Our target is a DUF6385 domain-containing protein from Fonticella tunisiensis, possibly just one domain of it. The site is mostly loops, with a few neighboring strand residues, and mixes charged and hydrophobic side chains.

Here is the target's sequence: MMAFVTFKEKTFNIDTTDDSYTTPAINTSKMKDGTFFVTNLSLLTDLNVKIQASADGITWVDDYSDLAPKAVAGPPVVYNPIAIAPLYFAKYYRLSLESDPPTEVKAAVKFVYQVF

And here is the starting binder, a nanobody of 121 residues: QVQLVESGGGSVQAGGSLRLSCAASGYTPGILATAWFRQAPGKGDERVAVIATKSGKTNYADSVKGRFTISQDNAKNTVYLQMNSLKPEDTALYYCASESRIGPYETEVNWGQGTQVTVSS

A model of the two together, with the target as the first chain:
Amino acid sequence: MMAFVTFKEKTFNIDTTDDSYTTPAINTSKMKDGTFFVTNLSLLTDLNVKIQASADGITWVDDYSDLAPKAVAGPPVVYNPIAIAPLYFAKYYRLSLESDPPTEVKAAVKFVYQVF
Amino acid sequence: QVQLVESGGGSVQAGGSLRLSCAASGYTPGILATAWFRQAPGKGDERVAVIATKSGKTNYADSVKGRFTISQDNAKNTVYLQMNSLKPEDTALYYCASESRIGPYETEVNWGQGTQVTVSS
């Protein structure tokens, strides 16, 4: 018989005038597994997506990274979301986003994770 | 609103060169980036090149790296695509698009009508 687990979500809707954005830290001290779902809302530019991990919420190191491709225009617009998960266990995670080439970050991010 | 007009398309033999122009008019100060796309029959749209207006930084599709160069003349509100070493598979309708900031929470993308490039073997 499995232990009871629940799913939690954190959502970040990002439309900045900066070429980069870093989410607030997510406290994952009781997390078992979690996945970031990233949707790049730009039709012209890609996003470099990087998970950052921390033991203390102050000092951050790079974890897994990937590219979130631009959307495809048309009726309707087709989005190309990616899913990435941390490679390493940590108490805190955050997501760093950079537009490529650097313009402005437009993205929807959802972090879905299991807790005990 | 931004309007985009492409020019410079035509027919050329394989190995030749063409330079396309994308001239922007209307509200141009908000333009963040300009990209060139191409549409070949039976294929989806491909972004061949993109330039960020402020920084001048660029990216290219792998299929055109080393052969195509995107550039801009911001005084003329014009973006160029220099296409060298053209191949028959480069035959497509080429069109430009720009992304503009039009308000604190609002961007828009504007599309040109396109210019035909035909590369014969």
């Amino acid at each position: 018989m499995m232990a009871f687990v629940t799913f939690k979500e954190k959502t970040f809707n990002i439309d900045t005038t900066d070429d980069s954005y870093t989410t607030p830290a997510i406290n994952t001290s009781k997390m078992k597994d979690g996945t970031f779902f990233v949707t790049n809302l730009s039709l012209l530019t890609d996003l470099n997506v990087k998970i950052q991990a921390s033991a203390d919420g102050i000092t951050w190191v790079d974890d897994y990274s990937d590219l979130a491709p631009k959307a495809v225009a048309g009726p309707p617009v087709v989005y190309n979301p990616i899913a990435i998960a941390p490679l390493y266990f940590a108490k805190y995670y955050r997501l760093s986003l950079e537009s490529d080439p650097p313009t402005e970050v437009k993205a929807a991010v959802k972090f879905v994770y299991q807790v005990f | 609103q931004v309007q985009l007009v492409e020019s410079g398309g035509g027919s050329v033999q394989a190995g030749g060169s063409l330079r396309l122009s994308c001239a922007a008019s209307g509200y141009t100060p908000g333009i963040l980036a300009t990209a060139w796309f191409r549409q070949a029959p039976g294929k989806g749209d491909e972004r061949v090149a993109v330039i960020a207006t402020k920084s001048g930084k660029t990216n290219y599709a792998d299929s055109v790296k080393g052969r195509f160069t995107i550039s801009q003349d911001n005084a003329k509100n014009t973006v160029y695509l220099q296409m060298n070493s053209l191949k028959p598979e480069d035959t497509a309708l080429y069109y430009c698009a720009s992304e503009s900031r039009i308000g604190p929470y609002e961007t828009e993308v504007n599309w040109g009508q396109g210019t035909q490039v035909t590369v014969s073997s």

We number each chain sequentially, without an antibody numbering scheme. Every structure and binding effect we discuss is inferred by computation, and none has been observed.

At the outset, the binder's CDR2 lies against the target's loop around Pro101, while framework residues meet the target's Leu44, Asp46 and Lys70. CDR3 reaches the target's Asp15, Leu43 and Glu104. Each variant carries mutations in the binder and is compared with the parent, the best design up to that point.

## Variant 1: A35I and S98A

Ala35 in CDR1 and Ser98 in CDR3 both graze the target's Leu44. Changing them to isoleucine and alanine is computed to be strongly unfavorable, and no reliable complex emerges. Isoleucine may crowd a tight space, or the serine hydroxyl may support the loop.

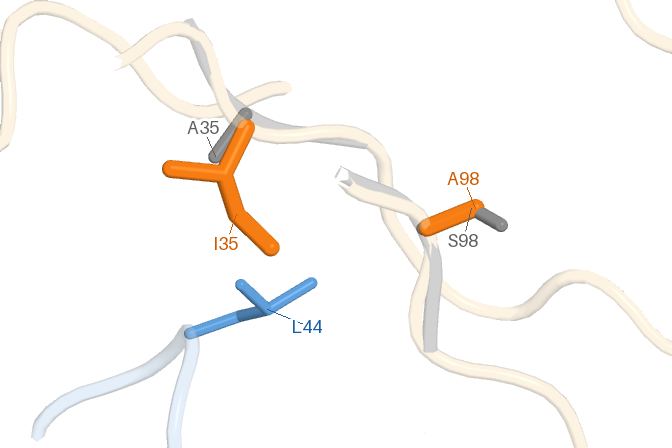
A35I and S98A beside the target's Leu44, with old side chains in gray, new ones in orange and target residues in blue. Each close-up shows one of several predicted models, with close polar atoms joined by dashes; a bond that most other predictions lack is treated as absent in the text.

## Variant 2: T58W and R101H

Thr58 in CDR2 only brushes the target's Pro101. Arg101 in CDR3 forms salt bridges with the target's Asp15 and Glu104 and a hydrogen bond to its Thr16 backbone. The pair of mutations is computed to be very unfavorable, leaving the binding pose uncertain. Histidine, shorter and mostly neutral, probably cannot span those acids as arginine does.

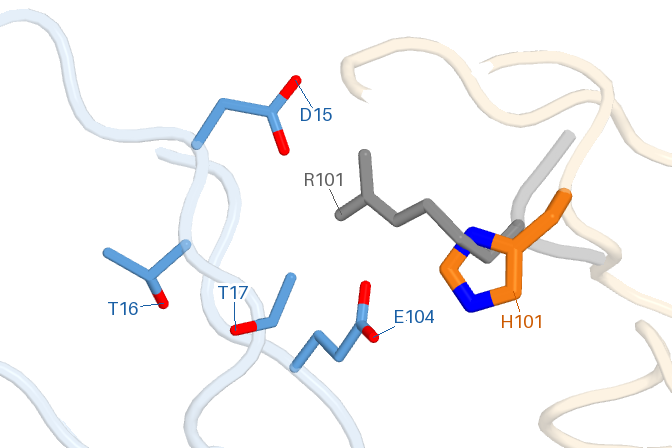
R101H near the target's Asp15, Thr16, Thr17 and Glu104.

## Variant 3: L32V and R101H

Now the same histidine comes with valine at CDR1 position 32, where leucine rests against the target's Glu104. This is computed to be sharply unfavorable, with no dependable pose. Shortening both side chains may leave that glutamate poorly supported.

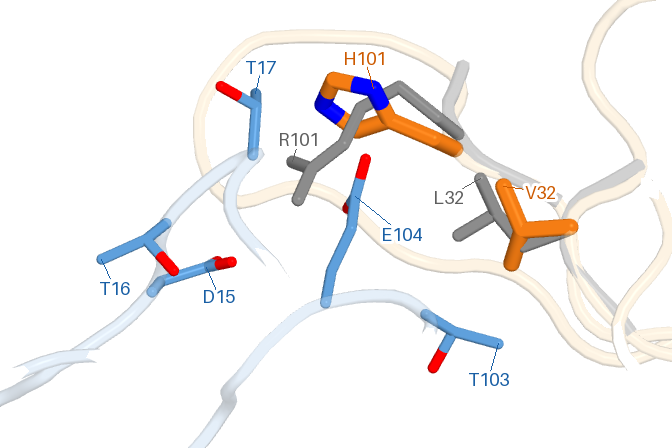
L32V and R101H near the target's Asp15, Thr17, Thr103 and Glu104.

## Variant 4: T53S and Y105K

Thr53 in CDR2 has no lasting contact with the target, and Tyr105 in CDR3 skims the target's Asp15. The variant is computed to be favorable and becomes the parent. Ser53 still makes no lasting contact, and Lys105 remains at the fringe of that aspartate. A positive charge near an acid could help, but the contacts do not explain the gain.

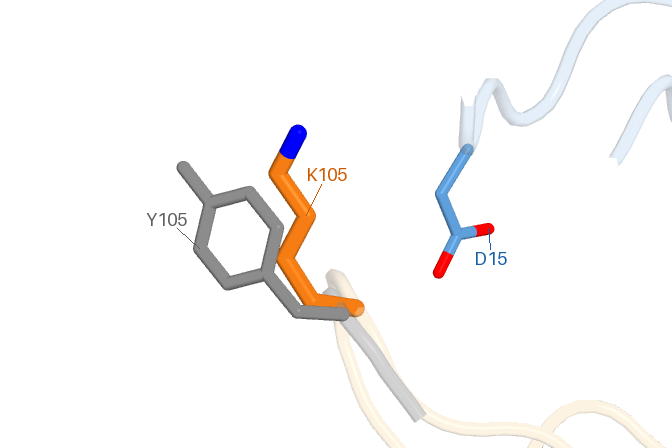
Y105K beside the target's Asp15.

## Variant 5: N59H and V109W

Asn59 in CDR2 hydrogen bonds to the target's Asp100, and Val109 in CDR3 sits against its Leu43. Here the change is computed to be strongly unfavorable, and the nanobody finds no convincing position. Histidine may miss the hydrogen-bond geometry, or tryptophan may be too large for the hydrophobic contact.

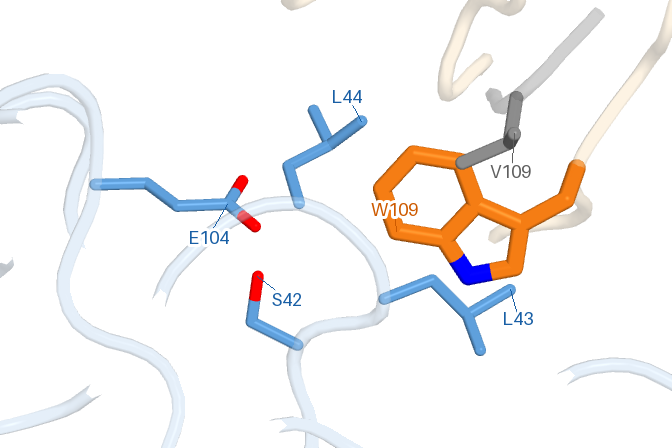
V109W near the target's Ser42, Leu43, Leu44 and Glu104.

## Variant 6: K57F and E99G

In this parent, Lys57 in CDR2 lies along the target's Pro102, and Glu99 in CDR3 leans on its Leu44. Replacing both is computed to be heavily unfavorable, with no trustworthy pose. Glycine removes a packing side chain and may loosen CDR3, while a rigid ring may fit less easily than lysine's flexible chain.

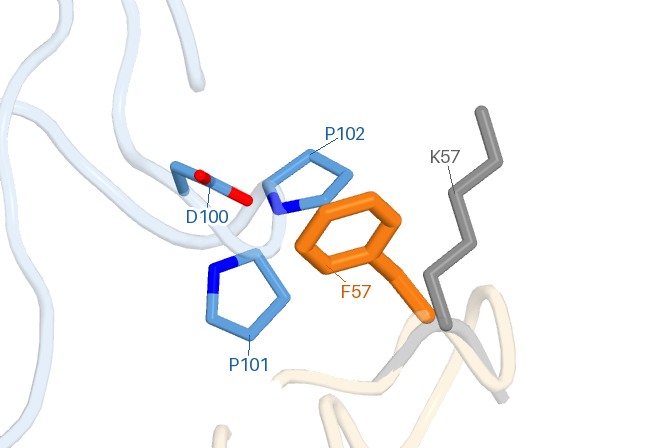
K57F near the target's Asp100, Pro101 and Pro102.

## Variant 7: E99V and R101Y

We change the binder's Glu99 again, along with Arg101, which currently contacts the target's Thr17 and pairs with its Glu104, close to the like charge of its Lys106. The result is computed to be very unfavorable, and the complex is poorly defined. Tyrosine cannot form a salt bridge, and valine may fall short of the target's Leu44.

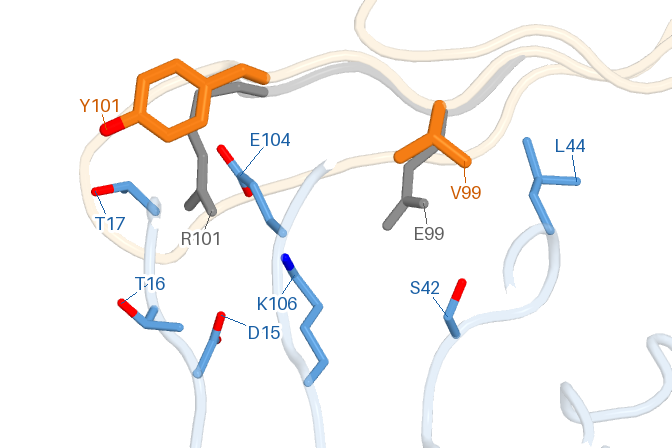
E99V and R101Y near the target's Asp15, Thr17, Leu44 and Glu104.

## Variant 8: S98P and P104I

These mutations move a proline within CDR3. The binder's Ser98 lightly touches the target's Leu44, and its Pro104 has no regular partner. The exchange is computed to be strongly unfavorable, without a credible pose. Since proline restricts the backbone, an altered loop shape is a plausible cause.

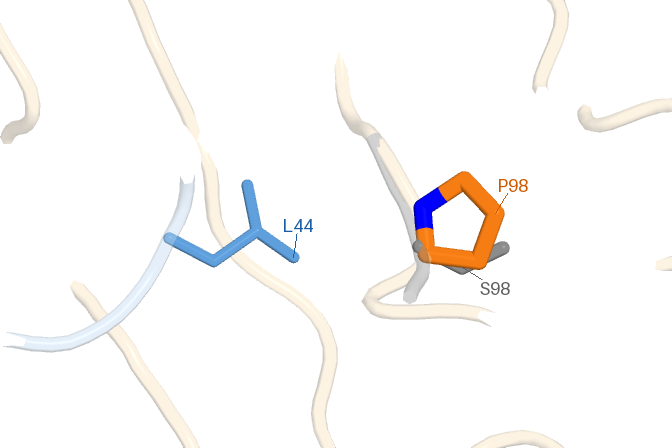
S98P beside the target's Leu44.

## Variant 9: V50I and R101S

Val50 in CDR2 presses against the target's Pro101, while the binder's Arg101 pairs with the target's Glu104. Isoleucine and serine together are computed to be very unfavorable, and no clear binding mode remains. Serine lacks arginine's reach and charge, and isoleucine might overfill the space beside the proline.

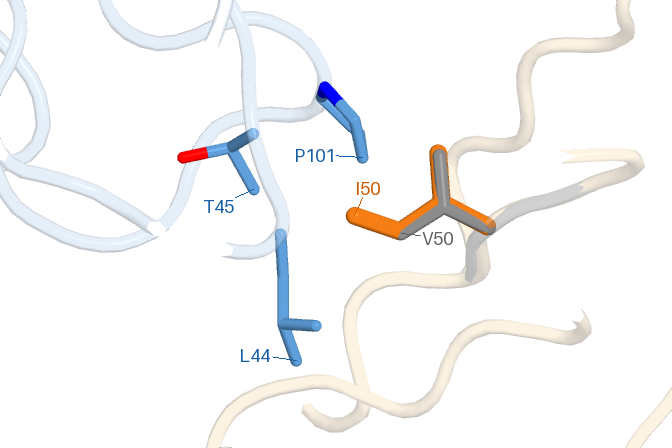
V50I near the target's Leu44, Thr45 and Pro101.

## Variant 10: L32I and A52R

The binder's Leu32 meets the target's Glu104, and Ala52 in CDR2 nestles against the target's Pro101. This variant is computed to be sharply unfavorable, with its placement unresolved. Arginine probably needs more room than alanine's position offers, although isoleucine's different branching could contribute.

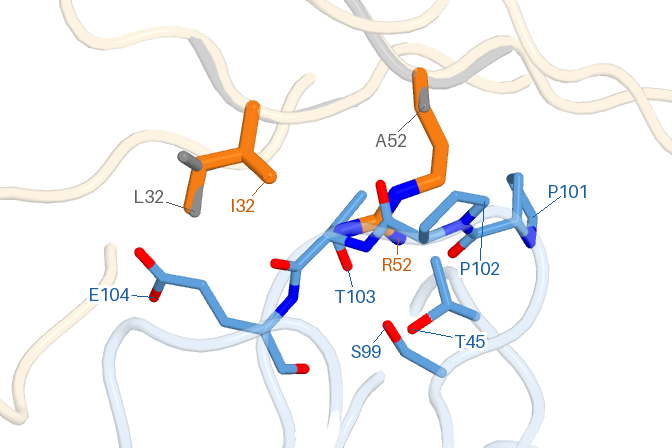
L32I and A52R near the target's Pro101, Pro102, Thr103 and Glu104.

## Variant 11: V50M and T107Y

We return to the binder's Val50, against the target's Pro101, and also change Thr107 in CDR3, which contacts the target's Lys106. Computed to be strongly unfavorable, the combination gives no reliable pose. Both replacements are larger, so crowding at either position could be responsible.

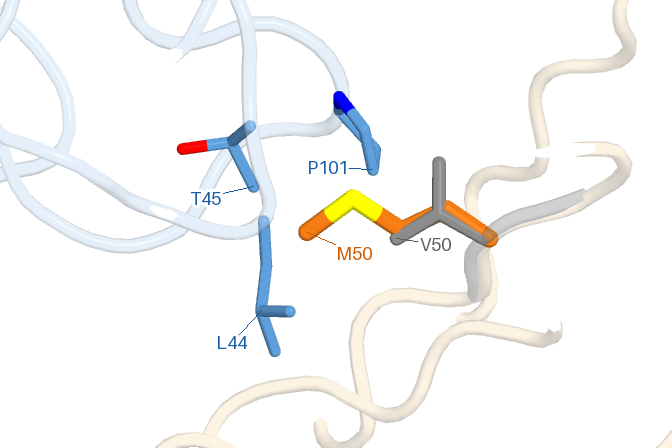
V50M near the target's Leu44, Thr45 and Pro101.

## Variant 12: A35V and E99Y

The binder's Ala35 grazes the target's Leu44, and its Glu99 packs against the same leucine. These mutations are computed to be unfavorable, and the pose shifts.

Val35 has no lasting contact, while Tyr99 reaches the target's Leu44, Pro101 and Thr103. The binder's Leu32 trades the target's Glu104 for Thr17 and Thr103. In the framework, Arg47 gains a salt bridge to the target's Asp100 but loses its hydrogen bond to the Leu44 backbone, and Phe37 leaves the target's Lys70. The new contacts apparently fail to repay those lost.

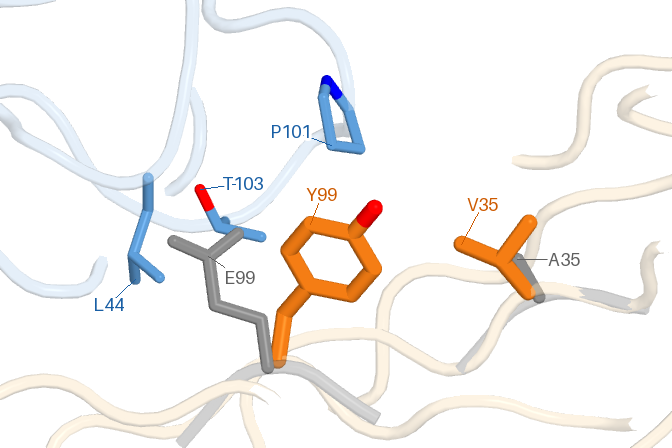
A35V and E99Y near the target's Leu44, Pro101 and Thr103.

## Variant 13: A97Y and V109I

Both positions belong to CDR3, where Ala97 brushes the target's Leu44 and Val109 rests on its Leu43. Enlarging them is computed to be very unfavorable, leaving no convincing complex. Tyrosine is much the bigger change and may crowd the leucines, but we cannot separate the mutations.

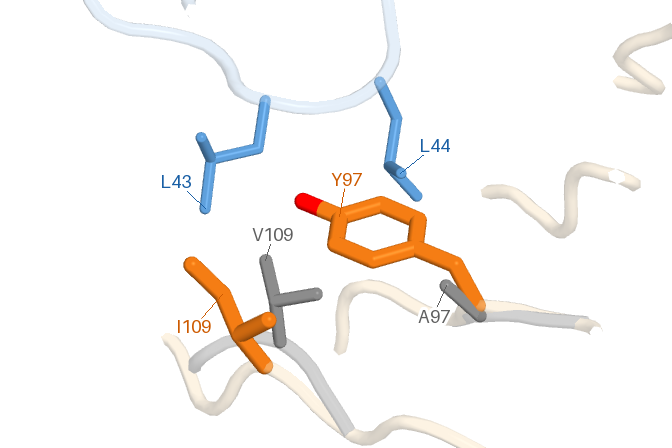
A97Y and V109I beside the target's Leu43 and Leu44.

## Variant 14: I51M and T58N

Ile51 and Thr58 in CDR2 have only glancing contact with the target's Pro101. This change is computed to be roughly neutral, so we keep the parent. Methionine and asparagine stay just as peripheral, suggesting that these positions have some freedom.

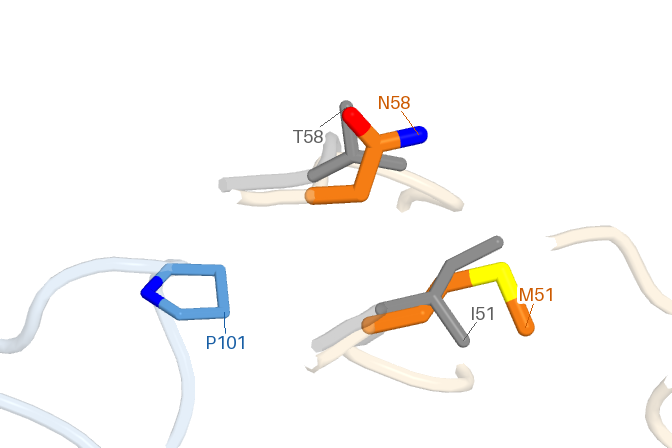
I51M and T58N near the target's Pro101.

## Variant 15: L32F and T58W

Aromatic rings replace the binder's Leu32, against the target's Glu104, and its Thr58, at the edge of the target's Pro101. The pair is computed to be favorable, and we carry both forward. Phe32 covers the target's Thr103 as well as Glu104, while Trp58 remains marginal. The broader phenylalanine contact is the likelier explanation, though neither mutation is tested alone.

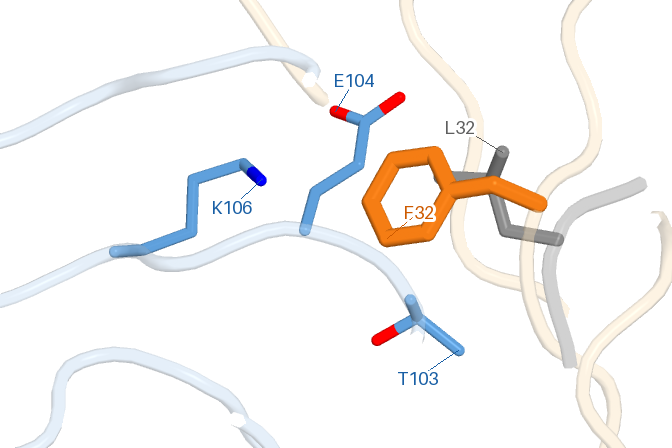
L32F near the target's Thr103, Glu104 and Lys106.

## Variant 16: S55G and R101H

Ser55 in CDR2 skims the target's Pro102. The binder's Arg101 here engages the target's Asp15, Thr16 backbone, Thr17 and Glu104. The variant is computed to be about neutral, and the parent stays.

Gly55 has no lasting contact, and the binder's Phe32 leaves the target's Thr103. His101 gives up the salt bridges but packs against and hydrogen bonds to the target's Glu104. So arginine is not indispensable. The earlier histidine variants had different parents and partner mutations, and this setting may support it better.

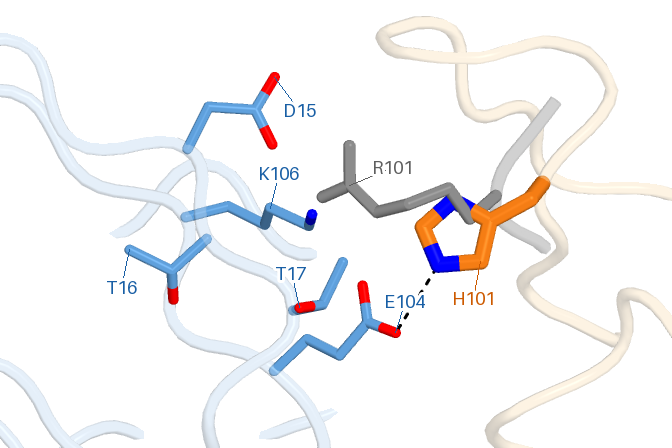
R101H near the target's Asp15, Thr16, Thr17, Glu104 and Lys106.

## Variant 17: R101Y and T107I

Tyrosine replaces the binder's Arg101, with its links to the target's Asp15 and Glu104. Isoleucine replaces Thr107, which now only brushes those acids and the target's Lys106. This is computed to be strongly unfavorable, with no dependable pose. Tyrosine may fit this polar patch less well than histidine, and isoleucine removes a hydroxyl next to it.

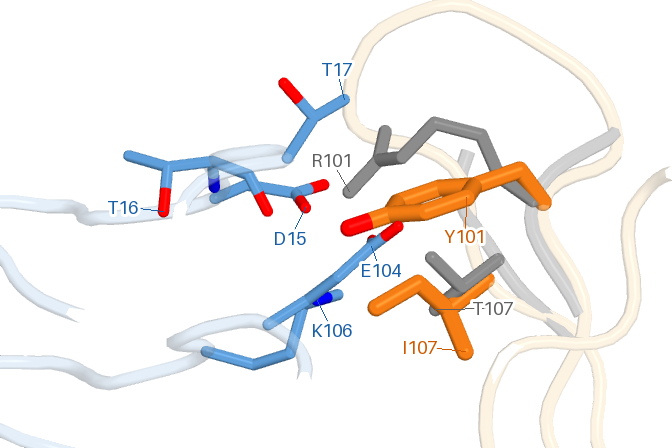
R101Y and T107I near the target's Asp15, Thr17, Glu104 and Lys106.

## Variant 18: A52S and K105T

The binder's Ala52 sits against the target's Pro101, and its Lys105 lies at the margin of the target's Asp15. The variant is computed to be favorable and replaces the parent.

Ser52 keeps the proline contact, packs against the target's Thr103, and hydrogen bonds to that threonine and the Pro102 backbone. Thr105 remains peripheral. Nearby, the binder's Phe32 backbone bonds to the target's Thr103, and its Lys54 reaches the target's Thr17 backbone and Glu104, although framework Phe37 loses the target's Leu44. A small hydroxyl probably suits this close fit, adding hydrogen bonds with little bulk, but the threonine may share the credit.

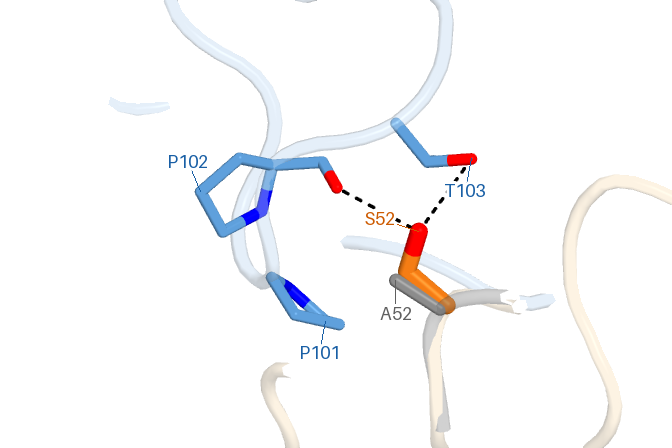
A52S beside the target's Pro101, Pro102 and Thr103.

## What this target wants

The best design overall is variant 18: QVQLVESGGGSVQAGGSLRLSCAASGYTPGIFATAWFRQAPGKGDERVAVISSKSGKWNYADSVKGRFTISQDNAKNTVYLQMNSLKPEDTALYYCASESRIGPTETEVNWGQGTQVTVSS

It carries L32F, A52S, T53S, T58W and Y105T, the last by way of lysine. Together they are computed to be strongly favorable relative to the start, with a confidently predicted interface.

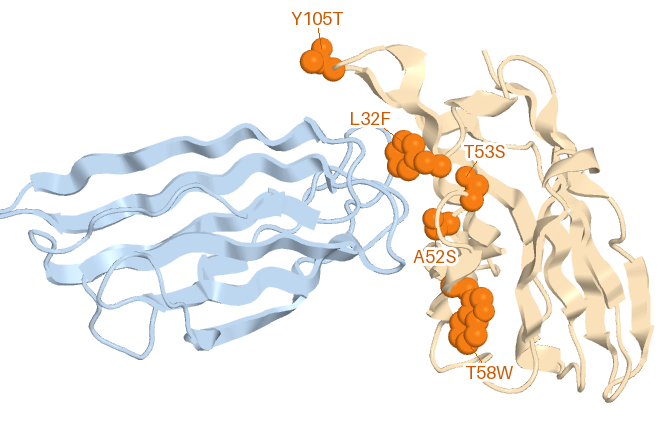
The final complex, with the target in pale blue, the binder in pale orange and side chains that differ from the start as orange spheres.

The predictions favor a close fit around the target's loop from Asp100 to Glu104. The binder supplies compact Val50, small polar Ser52 and Ser55, the long chain of Lys57, a hydrogen bond from Asn59 and an aromatic face at Phe32. Its Lys54 and Arg101 offer positive charge to the target's Glu104, with the arginine also reaching Asp15. Histidine at binder position 101 is tolerated in only one setting.

Around the target's Leu43 and Leu44, the predictions favor small hydrophobic side chains, the binder's Ala35 and Val109. Its Glu99 and Thr107 hydrogen bond to the target's Ser42 and Lys106. Framework Phe37, Arg47 and Trp111 complete the interface at the target's Asp46, Lys70 and Ala73.

Because the mutations come in pairs, the cautions are tentative. The predictions argue against much added bulk at binder positions 35, 50, 52, 97 and 109, against replacing Glu99 or moving the CDR3 proline, and against tyrosine or serine at binder position 101. They leave more freedom at the binder's peripheral positions 51, 53, 58 and 105.